Scientist: The target is a UPF0033 domain-containing protein from Actinomyces. Its site mixes exposed hydrophobic side chains with acidic ones, so how does a nanobody cover the former without stranding the latter away from water?

The target sequence is: MRTVLETTGQVCPFPVIEAEEAMEDLDIGDELVIGFDCTQGTQSLPAWAADNGYTVTEFERTGDAAWTITVRK

The starting nanobody is: QVQLVETGGGLVQPGGSLRLSCTASGFIIRDHLTNWVRQAPGKGLEWLSSILRKSGRMLYADSVKGRFTISRDNAKNTLYLQMNSLQPDDTAVYFCAKHDYRPNSPSEWYWGQGTQVTVSS

Structure prediction before any mutation:
């Protein structure tokens, strides 16, 4: 199951905070697709995933300063 | 109608303490991600602390960890921020904020009006 979390327009670290909230509703093996445009998120979201034992399955730039990262619980 | 009202701000000397309160109406605090955020003069918003909706886990920014404590009283539908060891650079307008999480949909943030905290001699 994939859930999309759109956090564009939010300053860091709000994308991580919203991702924490979203993960509470997901089961093991589910994916969270996070859209963000705060530059520090390119480091903080992968670090957050590693700290929680989640797997980054996709990470791509979608605009000049916008990205999408997919994380599997 | 969703409302958030902050109280408890004021003038305090360096090293002092304050407790901020945020009374919610139109929603039940326990059911939502709730947050404290501040904005110092001439600066952007700085996230301080959150309580996660489902687990109740409390998160803190490194800048306030050990000095500030977030808590809530579900019977009073009120969010608190206990602030200790205050310094002049803690001077800011403090907001409480609610996130209305909606999977696969745009979500919304609701903000209070803010309460001024001034740390000065």
């Amino acid at each position: 199951m994939r859930t999309v979390l759109e956090t564009t327009g939010q300053v860091c670290p709000f994308p991580v905070i919203e991702a924490e909230e979203a993960m509470e509703d997901l089961d093991i093996g589910d994916e969270l697709v996070i859209g963000f445009d705060c530059t520090q998120g390119t480091q903080s979201l992968p670090a957050w995933a590693a700290d929680n034992g989640y797997t980054v399955t996709e990470f791509e730039r979608t605009g000049d300063a916008a990205w999408t990262i997919t994380v599997r619980k | 109608q969703v409302q958030l009202v902050e109280t408890g701000g004021g003038l305090v000397q360096p090293g002092g303490s304050l407790r901020l309160s945020c009374t919610a109406s139109g929603f039940i605090i326990r059911d939502h991600l709730t947050n404290w955020v501040r904005q110092a003069p001439g600066k952007g918003l700085e996230w301080l602390s959150s309580i996660l909706r489902k687990s109740g886990r409390m998160l803190y920014a490194d800048s306030v960890k050990g000095r500030f404590t977030i808590s809530r009283d579900n019977a009073k539908n009120t969010l608190y921020l206990q602030m200790n060891s205050l310094q002049p650079d803690d001077t800011a307008v403090y907001f409480c904020a609610k996130h209305d999480y909606r999977p696969n949909s745009p979500s919304e943030w609701y903000w209070g009006q803010g309460t001024q905290v001034t740390v000065s001699s």

Colleague: Every structure and binding outcome here is a prediction from modeled complexes, not a measurement. Numbering runs sequentially along each chain, without an antibody scheme. Initially, the binder's framework Trp47 covers target Pro13, Phe14 and Ile17, while its CDR2 loop forms salt bridges with target Glu20 and Asp25. Each trial edits the template, the best binder so far.

Scientist: In CDR3, Asn104 hydrogen-bonds to the backbone of target Val4 through both backbone and side chain. Does Asn104Gly compromise recognition?

Colleague: No, predicted recognition is about the same, and the template stays. Glycine keeps the backbone bond, suggesting the side chain is dispensable.

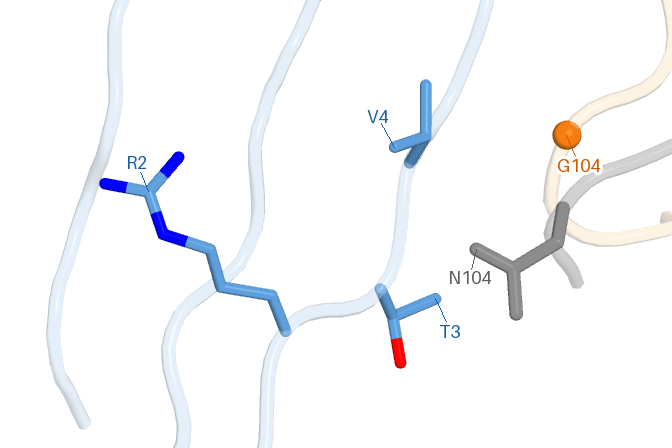
Asn104Gly beside target Arg2, Thr3 and Val4, with the old side chain gray, the new residue orange and the target blue. Here and below, any dashes link polar atoms that lie close in one sampled model; the discussion ignores those that don't recur across predictions.

Scientist: Binder Tyr101 touches target Leu5, Glu21 and Ala22, binder Trp109 touches target Phe14 and Glu18, and binder Ser105 has no steady partner. Tyr101Val, Ser105Glu and Trp109Gln, together with Asn104Gly: good idea or bad?

Colleague: Good idea: predicted affinity rises, and all four enter the template. Val101 rests against target Glu18 and Glu21, Gln109 meets target Gln10, and Glu105 grazes target Glu6. Binder His99 gains a hydrogen bond to target Gln10. Smaller side chains may let CDR3 settle better, but no single edit can take the credit.

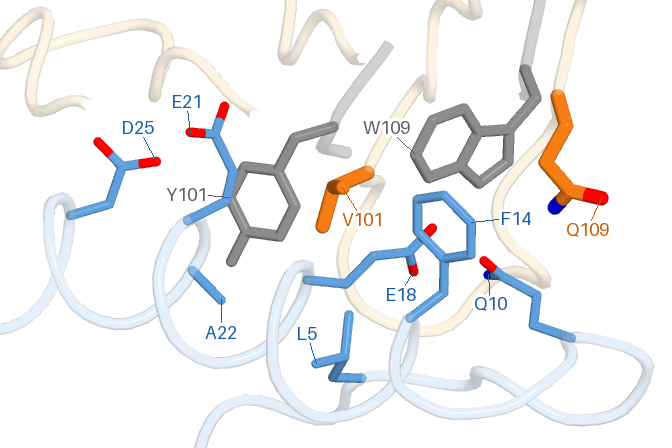
Tyr101Val and Trp109Gln with target Leu5, Gln10, Phe14, Glu18 and Glu21.

Scientist: Leu52 in CDR2 lies against target Glu20, Glu21 and Glu24. Is Leu52Tyr tolerated without loss of affinity?

Colleague: No, predicted affinity falls, so leucine stays. Tyrosine keeps those neighbors and adds target Ile17, but binder His99 loses its bond to target Gln10. The larger ring may shift how the binder sits.

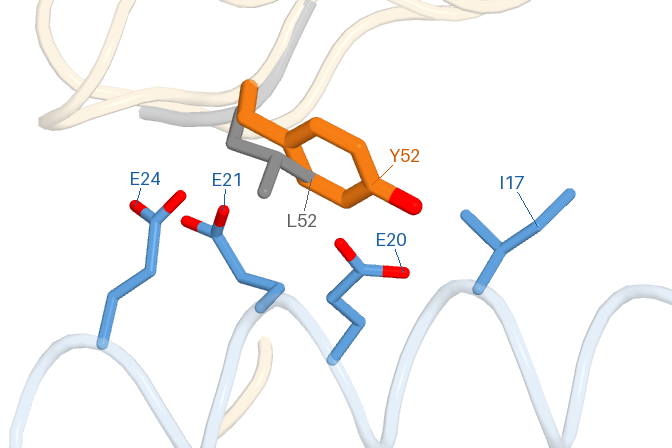
Leu52Tyr with target Ile17, Glu20, Glu21 and Glu24.

Scientist: Leu59 in CDR2 skims target Ile17 and Glu20, while His99 in CDR3 bonds to target Gln10 and Glu18 and touches Phe14. Would a variant with Leu59Tyr and His99Val lose grip?

Colleague: Yes, its modeled grip loosens, and neither edit is kept. Tyr59 gains a hydrogen bond to target Glu20, but Val99 touches only target Glu18. Losing histidine's contacts may outweigh the gain, though the edits aren't separated.

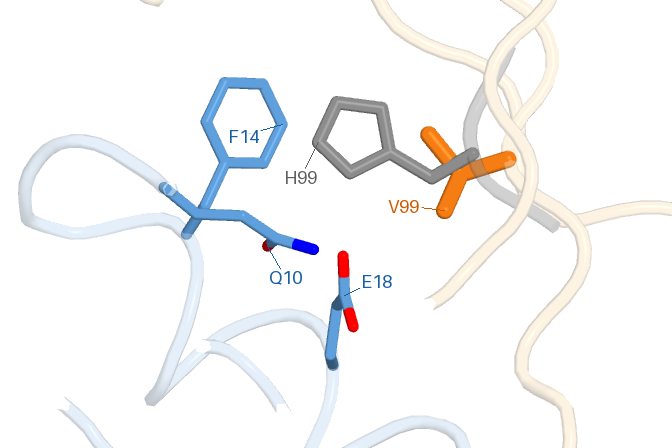
His99Val with target Gln10, Phe14 and Glu18.

Scientist: Ser50 in CDR2 brushes target Ile17, and binder Gly104 holds the backbone of target Val4. Do Ser50Met and Gly104Trp compromise recognition?

Colleague: Yes, severely in the prediction, so the template stands. No reliable bound arrangement emerges. Both edits add bulk, making crowding plausible but unconfirmed.

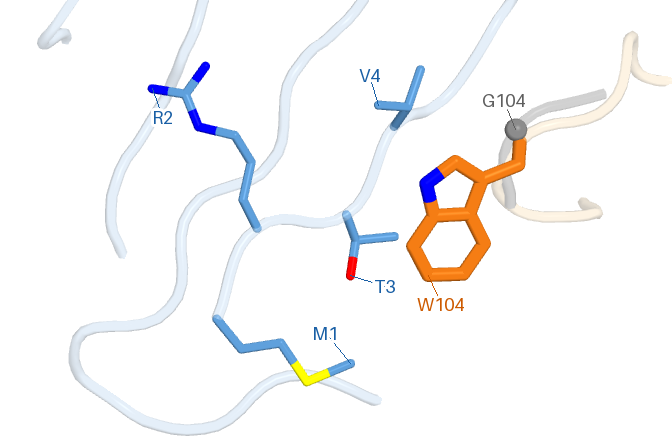
Gly104Trp with target Met1, Arg2, Thr3 and Val4.

Scientist: Leu33 in CDR1 touches target Ile17, Glu18 and Glu21. Binder Lys54 pairs with target Asp25, binder Pro103 meets target Thr3, and binder His99 sits as before. Leu33His, Lys54Asn, His99Arg and Pro103Leu: good idea or bad?

Colleague: Bad idea; predicted binding drops sharply, and none is kept. The complex is too uncertain to read contacts from. Replacing a hydrophobic contact and a salt bridge at once could contribute.

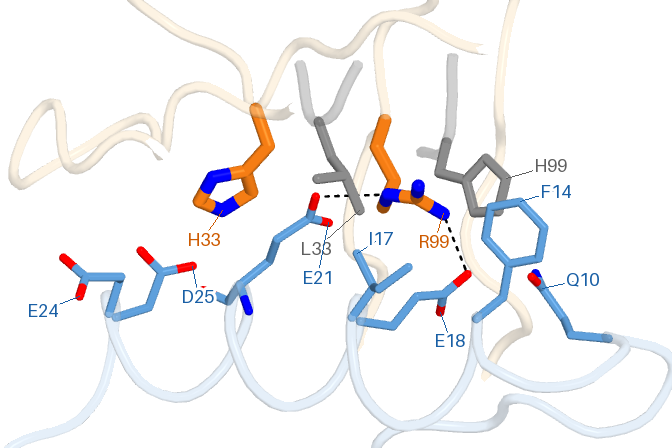
His99Arg and Leu33His with target Gln10, Phe14, Ile17, Glu18 and Glu21.

Scientist: Ile28 in CDR1 makes no lasting target contact. Is Ile28Leu tolerated?

Colleague: Yes, with computed affinity essentially unchanged. Leucine doesn't engage the target either, which probably explains it. The template keeps isoleucine.

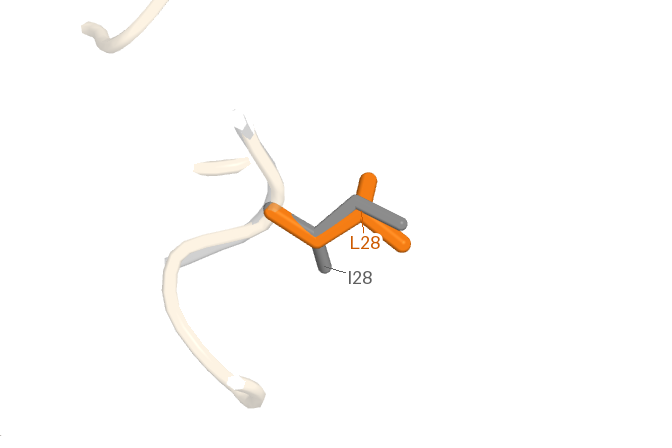
Ile28Leu, with no target residue close enough to draw.

Scientist: Back to binder Leu52, among target Glu20, Glu21 and Glu24. Would Leu52Arg lose grip?

Colleague: Yes, its grip is expected to loosen, so leucine remains. Arginine forms salt bridges with target Glu20 and Glu21, but no longer lies against Glu24, and binder Ser55 loses its backbone bond to that residue. Glutamates have nonpolar stems, and compact leucine may fit them better than arginine or tyrosine does.

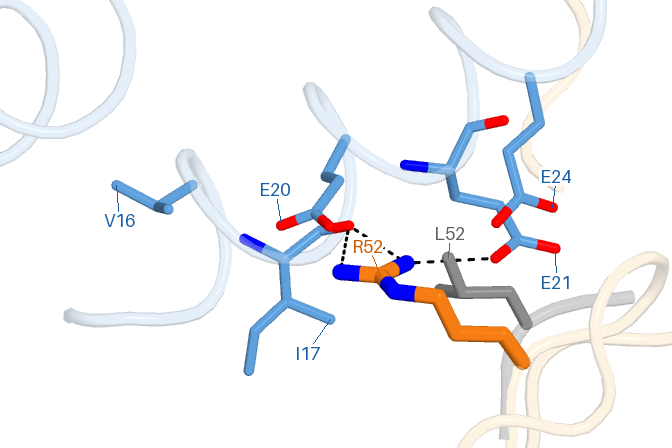
Leu52Arg with target Ile17, Glu20, Glu21 and Glu24.

Scientist: Binder Leu33 and Val101 both touch target Glu18 and Glu21, with the leucine also reaching target Ile17. Do Leu33Thr and Val101Tyr compromise recognition?

Colleague: Yes, predicted recognition suffers greatly, and both are dropped. Tyr101 regains its original contacts, while Thr33 hydrogen-bonds to target Glu21 but loses leucine's packing. Uncovering target Ile17 may be costly, though either edit could be responsible.

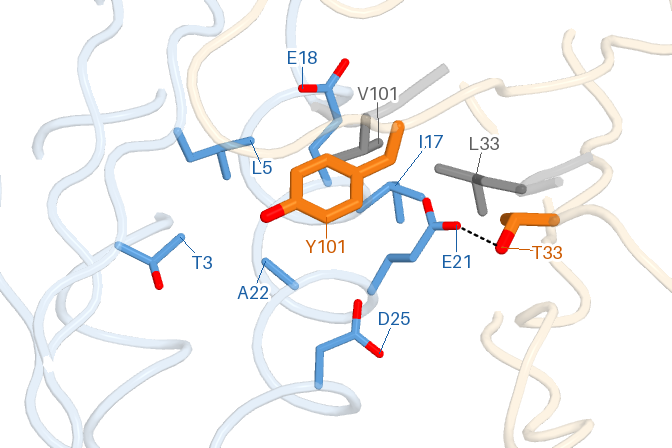
Val101Tyr and Leu33Thr with target Leu5, Ile17, Glu18, Glu21 and Ala22.

Scientist: Asn35 in CDR1 shares target Phe14 with binder His99. Binder Ser55 hydrogen-bonds to target Glu24, and binder Glu105 grazes target Glu6. Asn35Lys, Ser55Lys, His99Val and Glu105Tyr: good idea or bad?

Colleague: Bad idea; computed binding falls steeply, leaving the template unchanged. Without a dependable model of the complex, the cause is unclear, but extra positive charge evidently doesn't guarantee a gain.

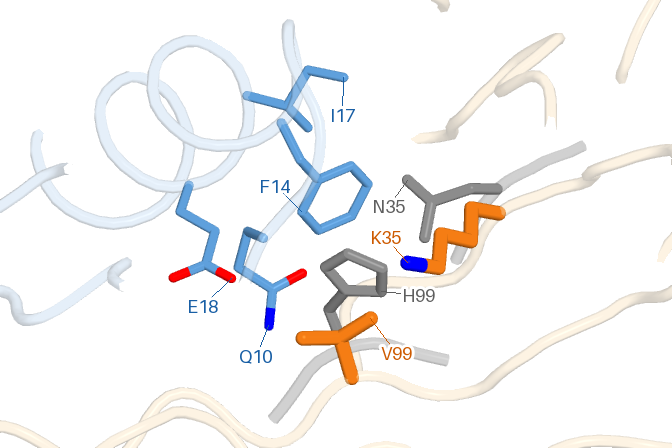
His99Val and Asn35Lys with target Gln10, Phe14, Ile17 and Glu18.

Scientist: Binder Leu33, Asn35 and Ser55 retain those contacts, and Arg57 in CDR2 pairs with target Glu20. Are Leu33Ile, Asn35Val, Ser55Arg and Arg57Lys tolerated together?

Colleague: No, much of the predicted affinity is lost, and none carries forward. The binder can't be placed with confidence. Branching near the CDR1 backbone or losing the small serine might disturb the fit.

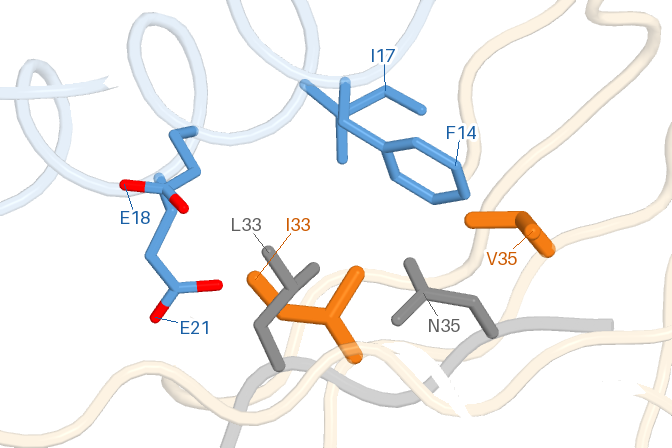
Leu33Ile and Asn35Val with target Phe14, Ile17, Glu18 and Glu21.

Scientist: Pro106 in CDR3 only just reaches target Glu6. Would Pro106Lys lose grip?

Colleague: No, its modeled grip stays about the same, and the template keeps proline. Lysine leans on target Glu6 without a salt bridge, which seems to add little.

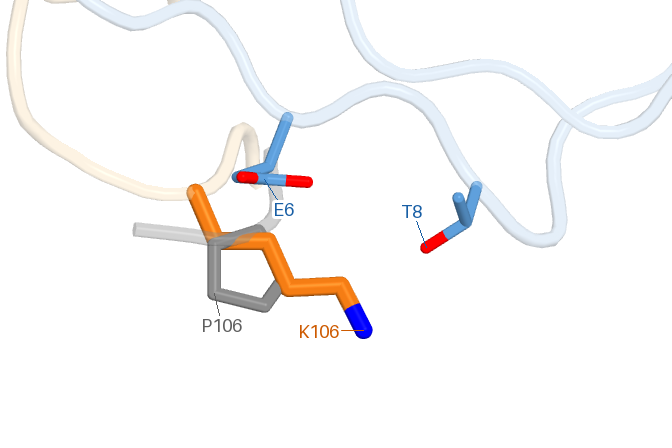
Pro106Lys with target Glu6 and Thr8.

Scientist: Binder His99 still bonds to target Gln10 and Glu18 and touches Phe14. Does His99Phe compromise recognition?

Colleague: No, predicted recognition improves, and Phe99 joins the template. It gives up the hydrogen bonds and lies against target Phe14 and Glu18. A nonpolar ring probably covers this patch at less cost in shedding water. Valine, though also nonpolar, misses target Phe14.

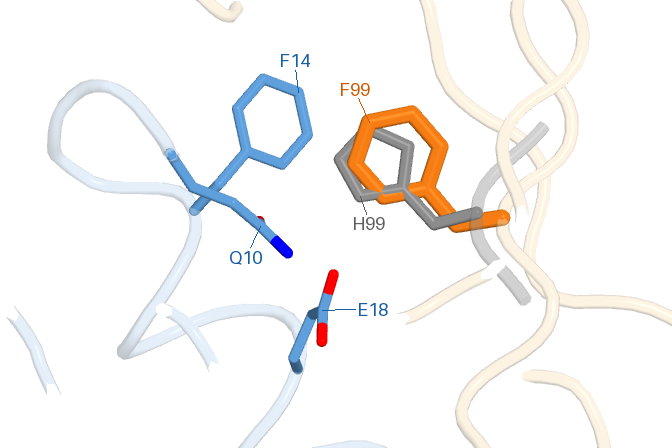
His99Phe with target Gln10, Phe14 and Glu18.

Scientist: Binder Arg57 has that salt bridge to target Glu20. Arg57Lys alone: good idea or bad?

Colleague: Neither, really. Predicted binding holds steady, and arginine stays. Lysine preserves the bridge, so the charge appears to matter more than the group carrying it.

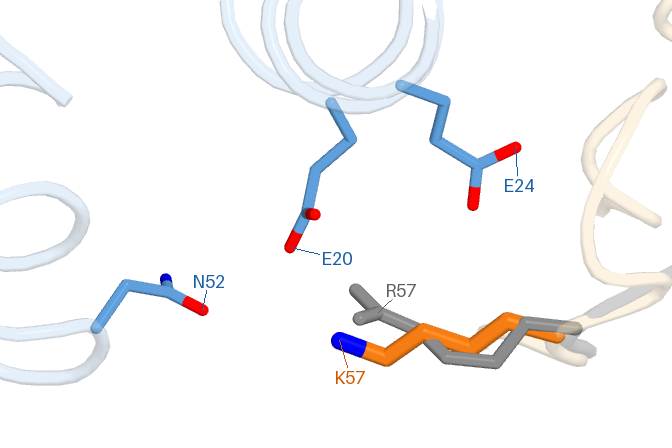
Arg57Lys with target Glu20, Glu24 and Asn52.

Scientist: Gln109 in CDR3 now lightly touches target Gln10 and Glu18. Is Gln109Ala tolerated without loss of affinity?

Colleague: No, computed affinity declines, so glutamine stays. Alanine grazes only target Gln10, while other binder residues gain packing. The contacts don't readily explain the loss.

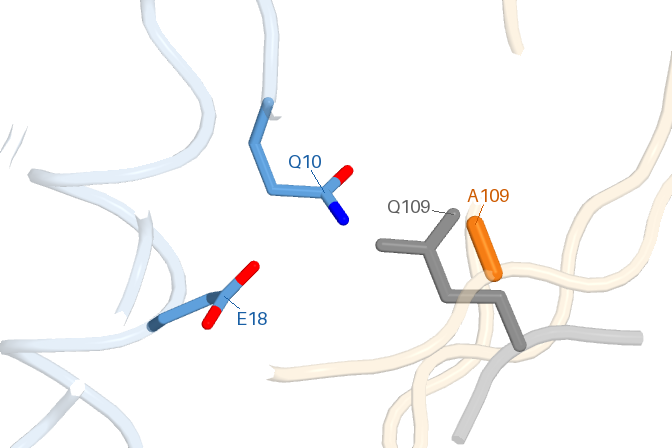
Gln109Ala with target Gln10 and Glu18.

Scientist: In CDR3, Glu105 skims target Glu6, and Pro106 now rests against it. Would a variant with Glu105Arg and Pro106Arg lose grip?

Colleague: No, its predicted grip tightens, and both enter the template. Arg106 lies along target Thr8, hydrogen-bonding to its backbone and side chain, and binder Gln109 gains a bond to target Gln10. Arg105 only skims target Glu6, but reversing the charge may relieve repulsion. Their contributions aren't separated.

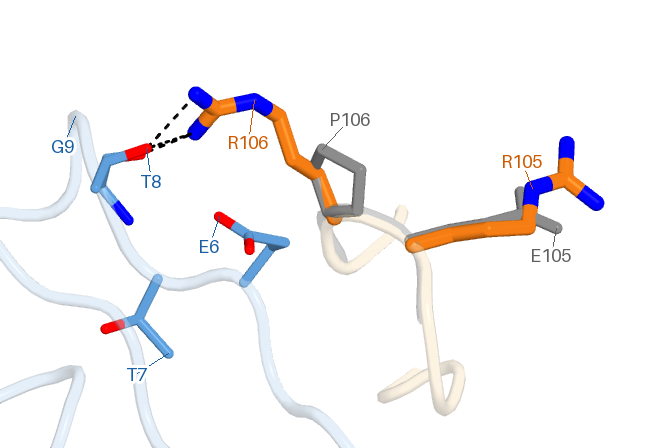
Pro106Arg and Glu105Arg with target Glu6, Thr7, Thr8 and Gly9.

Scientist: Which design is best overall?

Colleague: That template, carrying His99Phe, Tyr101Val, Asn104Gly, Ser105Arg, Pro106Arg and Trp109Gln relative to the start. It is predicted to bind far better, with a confidently modeled interface.

Its sequence is: QVQLVETGGGLVQPGGSLRLSCTASGFIIRDHLTNWVRQAPGKGLEWLSSILRKSGRMLYADSVKGRFTISRDNAKNTLYLQMNSLQPDDTAVYFCAKFDVRPGRRSEQYWGQGTQVTVSS

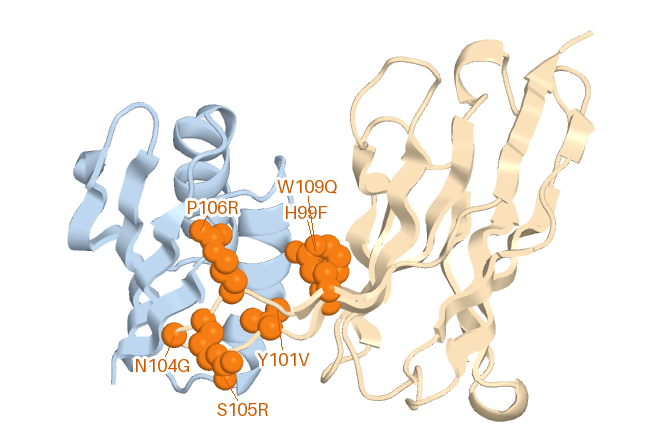
The final complex, with the target pale blue, the binder pale orange and side chains that differ from the start as orange spheres.

Scientist: So what does this target want from a binder?

Colleague: The predictions favor nonpolar cover over target Pro13, Phe14 and Ile17, supplied by binder Leu33, Val37, Trp47 and an aromatic Phe99. Compact binder Leu52 and Val101 lie against the helix's glutamates. Around them, binder Arg53 and Lys54 pair with target Asp25, binder Ser55 bonds to target Glu24, and arginine or lysine at binder position 57 meets target Glu20.

In CDR3, they favor a backbone bond from position 104 to target Val4, the arginine pair at 105 and 106 near target Glu6 and Thr8, and polar Ser107 and Gln109 beside target Gln10. They disfavor tyrosine or arginine at binder position 52 and alanine at 109. Replacing binder Leu33 or Ser55, or enlarging positions 50 and 104, also looks risky, though that evidence comes only from combined edits.